Side-chain changes at an antibody interface with ribosomal protein eL31

The target is large ribosomal subunit protein eL31 from Tetrahymena thermophila: MVKQEEKSIDTTVNLHKQCHKISFKKKAPRAIREIVAIAKKTMGTDDVRIDTELNKFIWSNGIRNIPRRVRVRLCKRKNEEEGAQSQFYTLVQHLQVDSYHGLLTEKTKAE

The starting binder is an antibody Fv: VH: QVQLQETGGGLVQPGASMKLSCKASGFTYTSYYIYWVRQRPGQGLEWVAWISMGNSATDYNDKVKGRATITRDTSSNTAYLQMSSLTSEDTAVYYCARSRMGLQYWGQGTTVTVSS VL: DIVLTQTPLTLPVSPGQRATISCRASQSLDIGYQIFLQWYQQKPGQPPKLLVYWATYLKSGVPARFSGSGSGTDFTLTIHPVEPEDFATYFCQQDYSSPWTFGGGTKLEIK

The site combines a helical surface of the target, including Ile32, Val36, Glu53, Lys56 and Trp59, with strand residues such as Val48, Arg49, Ile50 and Leu91. In the starting design, the light chain covers much of the nonpolar surface and Arg49, while the heavy chain meets Glu53 and Lys56 and reaches the target's terminal Glu111. Numbering runs sequentially along each chain and follows no antibody convention. All structures and binding outcomes described here are computed, not measured. Each step modifies the current lead, initially the starting design.

Step 1 introduces heavy-chain Y29W, Y35L and N55T, and the binder is predicted to bind about as before. Heavy-chain position 29 loses its contacts with target Arg73, Leu95 and Glu111, position 35 its hydrogen bond to target Glu53, and position 55 its packing against target Gln96. The binder shifts, and new contacts, including a hydrogen bond from heavy-chain Tyr33 to target Asp51, may compensate. The changes are not kept.

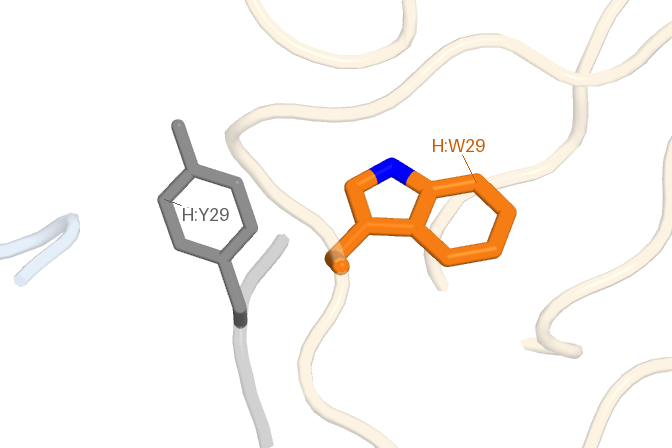
Heavy-chain Y29W, with the old binder laid onto the new pose and no target residue near enough to draw; close-ups show old side chains in gray, new ones in orange and target residues in blue. These views use one predicted model apiece and draw its polar contacts as dashes; the text goes by what most predictions agree on, which may be fewer bonds.

Step 2 combines heavy-chain Y35F and R100Y with light-chain Q34R, and the variant is predicted to associate far less readily than the current lead. The original residues hydrogen-bond, respectively, to target Glu53 and the backbones of Glu111 and Ile50. Disrupting these bonds may be costly, but the variant cannot be placed reliably, and no single change can be blamed.

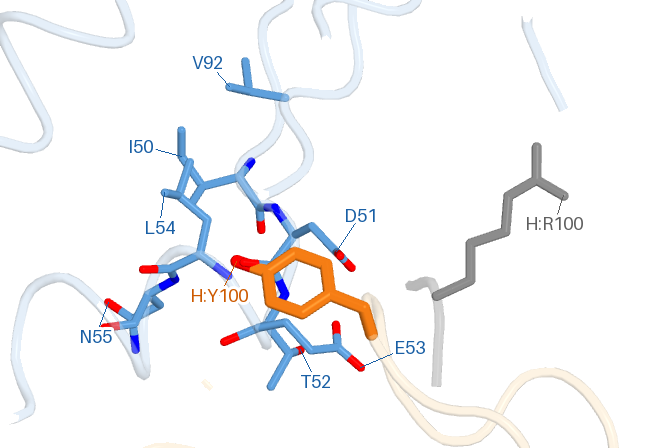
Heavy-chain R100Y, laid onto the earlier pose, with target residues including Asp51, Thr52 and Glu53.

In step 3, heavy-chain W50Y with light-chain W54V and Y57D makes for an essentially unchanged binder in the prediction. The tryptophans' packing against target Lys56, Arg49, Ile50 and Leu91 disappears. Light-chain Asp57 forms a salt bridge with target Arg49, which may offset this, although it also approaches the like-charged target Glu81. The lead stands.

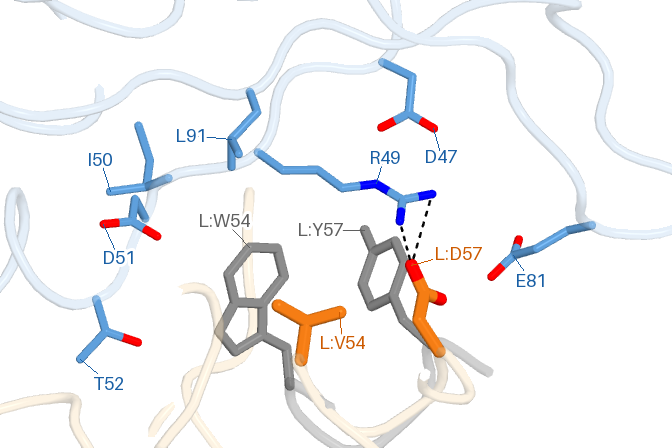
Light-chain Y57D and W54V with target residues including Arg49, Ile50, Glu81 and Leu91.

In the modelled complex of step 4, light-chain Y33N binds less favorably than the current lead. The tyrosine lies against target Val36 and Val48 and hydrogen-bonds to the Val48 backbone. Asparagine is polar but probably lacks the reach and nonpolar surface to do both, though the variant's pose is uncertain.

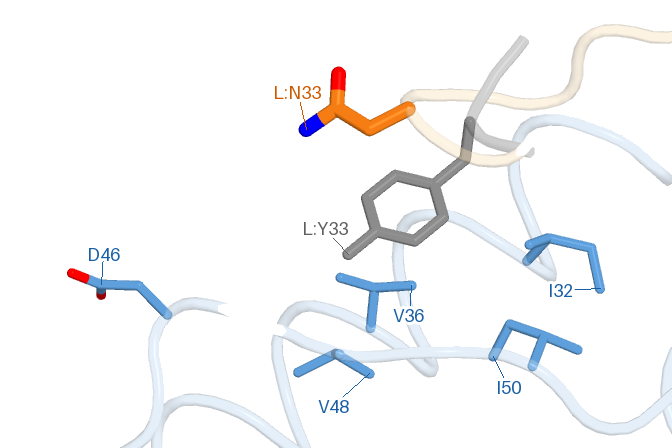
Light-chain Y33N with target Ile32, Val36, Asp46, Val48 and Ile50.

Step 5 is heavy-chain S99Y, and its computed consequence for complex formation is a loss. The serine only grazes target Glu53. There may be too little room for an aromatic ring, but no dependable pose is available to confirm this.

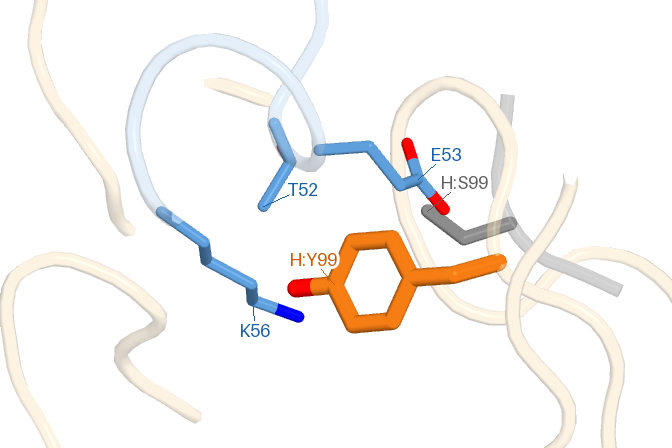
Heavy-chain S99Y with target Thr52, Glu53 and Lys56.

Light-chain Y33F, in step 6, is expected to leave the binder less able to bind. Phenylalanine keeps the ring but lacks the hydroxyl, and the pose is again uncertain. Together with the asparagine result, this suggests that the position needs both a ring against the target's valines and a polar group that reaches its backbone.

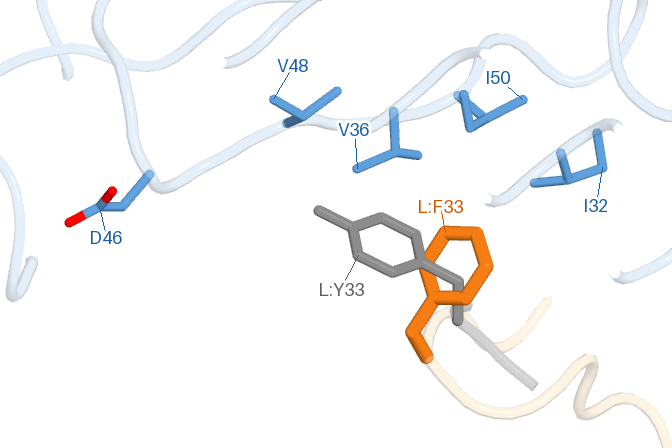
Light-chain Y33F with target Ile32, Val36, Asp46, Val48 and Ile50.

Step 7 introduces light-chain S98D, and the binder is now predicted to bind more readily. The serine has no lasting target contact, whereas aspartate forms a salt bridge with target Lys56. Light-chain Tyr33 also gains packing against target Ile32 and Ile50, while heavy-chain packing against target Leu95 and Gln96 is reduced. The new charge pair is the likeliest source of the gain, and this variant becomes the current lead.

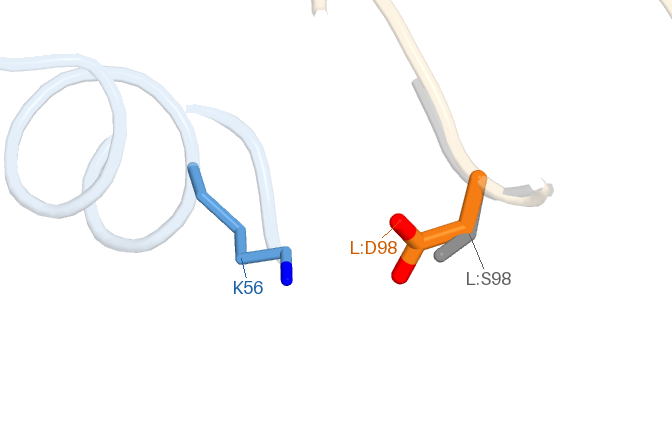
Light-chain S98D with target Lys56.

The heavy-chain A57K variant of step 8 is predicted to associate about as readily as the current lead. Neither side chain engages the target steadily, so the added charge apparently finds no partner. Alanine stays.

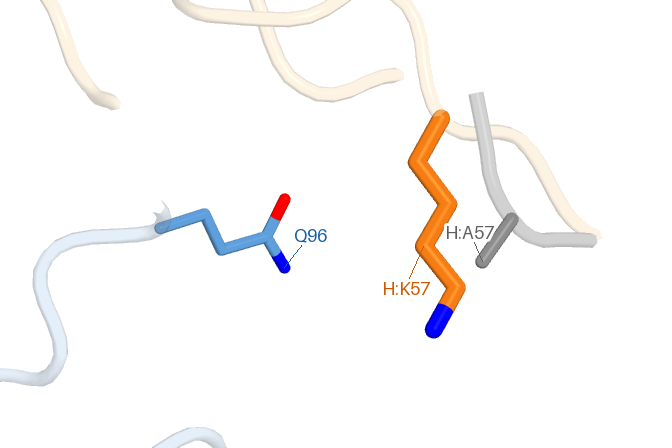
Heavy-chain A57K with target Gln96.

In step 9, light-chain F36L makes for a binder of similar predicted strength. Phenylalanine rests against target Asn55, which the smaller leucine only brushes. Neighboring light-chain residues lose packing against target Ile32, Val36 and Trp59, perhaps balanced by heavy-chain gains at target Lys56, Leu95 and Glu111. The change is not carried forward.

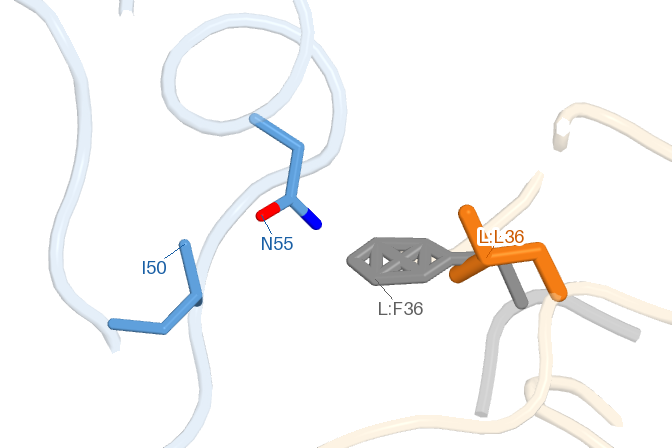
Light-chain F36L with target Ile50 and Asn55.

In the modelled complex of step 10, heavy-chain M101E binds more favorably than the current lead. Methionine lies against target Tyr89 and Leu91. Glutamate keeps the Leu91 contact, hydrogen-bonds to Tyr89, and adds a salt bridge with target Arg77 and a backbone hydrogen bond to target Asp51. Its methylene groups and carboxylate seem to suit this mixed nonpolar and charged patch, outweighing a lost hydrogen bond between light-chain Tyr53 and target Glu81. The change joins the lead.

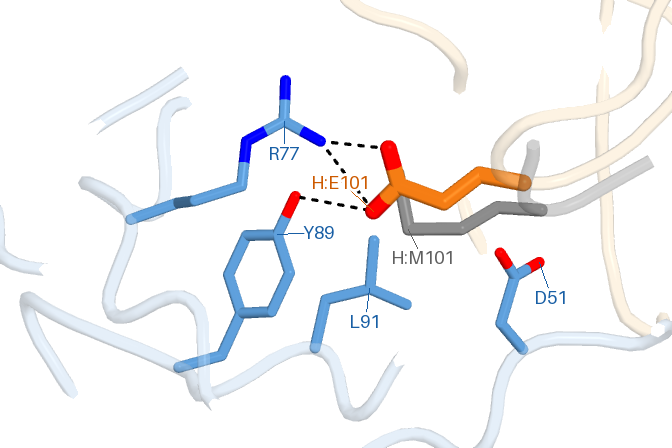
Heavy-chain M101E with target Asp51, Arg77, Tyr89 and Leu91.

Step 11 is heavy-chain S99A, and the predicted consequence is a loss in binding. Both residues touch the target only lightly, so direct contacts explain little. Elsewhere, heavy-chain Arg100 loses its hydrogen bond to the target Glu111 backbone, and light-chain Tyr33 leaves target Ile50. Since tyrosine also fares worse here, a small side chain with a hydroxyl may help position the loop.

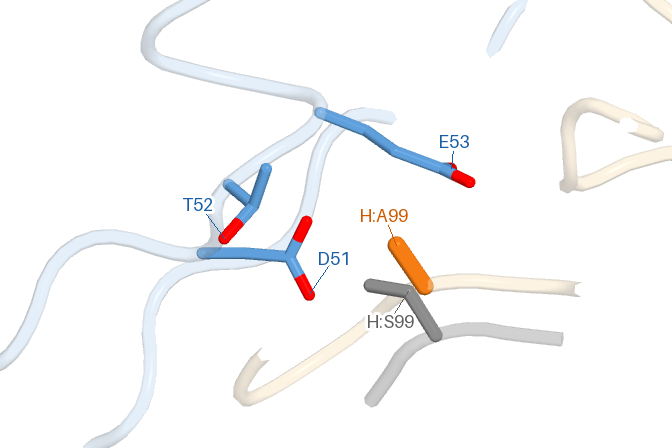
Heavy-chain S99A with target Asp51, Thr52 and Glu53.

Light-chain Y33F, Y53P and Y57E, in step 12, are expected to leave the binder less able to bind. The phenylalanine retains much of tyrosine's packing but loses target Val48, including the backbone hydrogen bond. The proline gives up a hydrogen bond to target Arg49, while the glutamate trades packing against that arginine for a salt bridge, close to the like-charged target Glu81. The result agrees with step 6, although the three effects cannot be separated.

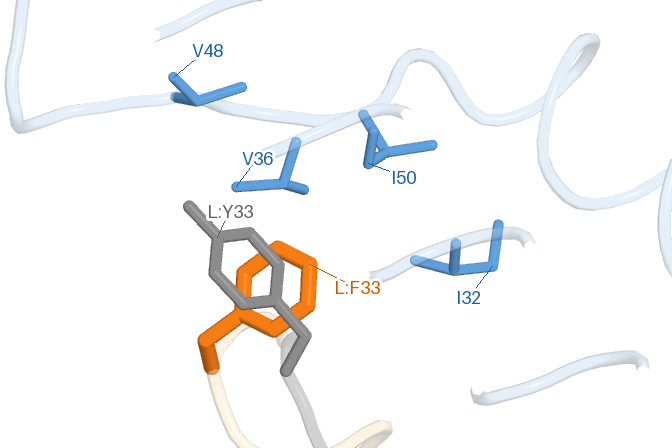
Light-chain Y33F with target Ile32, Val36, Val48 and Ile50.

Step 13 introduces light-chain D98G, and the binder is now predicted to bind far less readily. The salt bridge with target Lys56 disappears, as does the contact of light-chain Ile31 with target Trp59. This supports the importance of the charge pair, though glycine's flexibility may add to the cost.

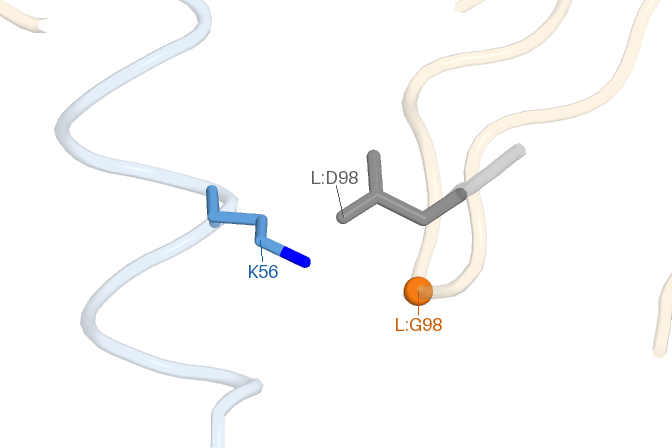
Light-chain D98G with target Lys56.

Step 14 applies heavy-chain A57K to the current lead, and the variant is predicted to associate about as readily. Once more, neither residue makes a lasting target contact. Contacts lost elsewhere, at target Thr52, Gln96 and Glu111, have no evident net effect, and the change is not kept.

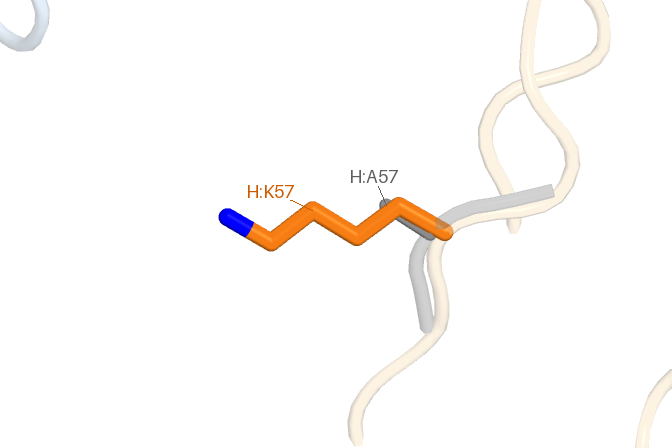
Heavy-chain A57K, with the old binder laid onto the new pose and no target residue near enough to draw.

In step 15, heavy-chain M53S with light-chain G32A and S97G makes for a better predicted binder. Light-chain Ala32 rests against target Arg33 and Val36, where glycine made no steady contact. Light-chain Gly97 newly grazes target Trp59, and heavy-chain Ser53, like methionine, only brushes target Gln96. The binder also shifts, bringing heavy-chain Tyr33 into hydrogen bonds with target Glu53 and His94, and heavy-chain Trp47 against target Lys56, at the expense of some Gln96 contacts. The added methyl group and the new pose may both help, but no change is isolated. All three are kept.

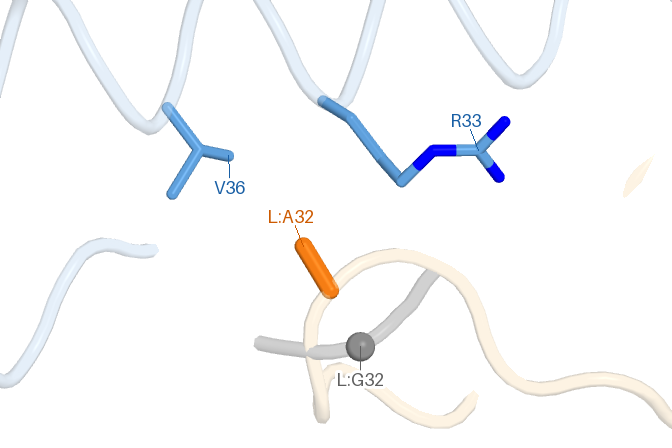
Light-chain G32A, with the old binder laid onto the new pose, beside target Arg33 and Val36.

The best design overall carries heavy-chain M53S and M101E and light-chain G32A, S97G and S98D. It is predicted to bind far better than the starting design, with moderate confidence in its interface.

Its sequence is: VH: QVQLQETGGGLVQPGASMKLSCKASGFTYTSYYIYWVRQRPGQGLEWVAWISSGNSATDYNDKVKGRATITRDTSSNTAYLQMSSLTSEDTAVYYCARSREGLQYWGQGTTVTVSS VL: DIVLTQTPLTLPVSPGQRATISCRASQSLDIAYQIFLQWYQQKPGQPPKLLVYWATYLKSGVPARFSGSGSGTDFTLTIHPVEPEDFATYFCQQDYGDPWTFGGGTKLEIK

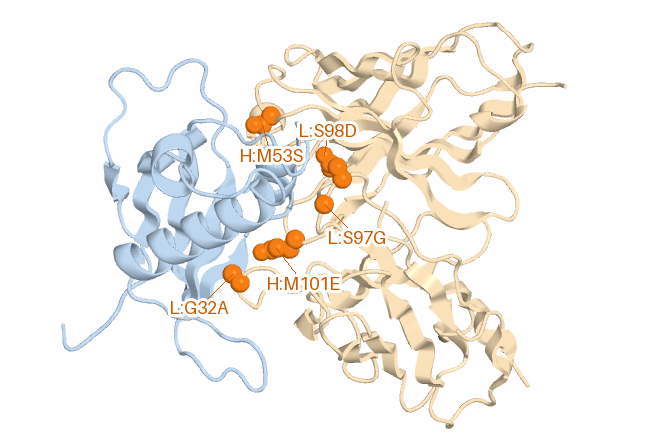
The final complex, with the target in pale blue, the binder in pale orange and side chains that differ from the start as orange spheres.

The predictions favor acidic side chains placed against the target's basic residues, most clearly light-chain Asp98 opposite target Lys56. They also favor glutamate over methionine at heavy-chain position 101, and tyrosine at light-chain position 33. Neither is among the main contacts after the last shift, however, so their roles may depend on the pose.

In the final model, heavy-chain Ser99 and Arg100 engage the target's Asp51 to Glu53 stretch, with the arginine forming salt bridges to both acids. Light-chain Ile31 and Ala32 supply nonpolar packing against the helix bearing target Ile32 and Val36. Light-chain Gln34 hydrogen-bonds to the target Ile50 backbone, and aromatic side chains cover target Arg49, Lys56 and Trp59, although some aromatic replacements are tolerated in combination. The predictions disfavor removing the light-chain Asp98 carboxylate, stripping light-chain Tyr33 of its ring or hydroxyl, and replacing heavy-chain Ser99 with tyrosine or alanine. A charge without a partner, as at heavy-chain position 57, brings no predicted benefit.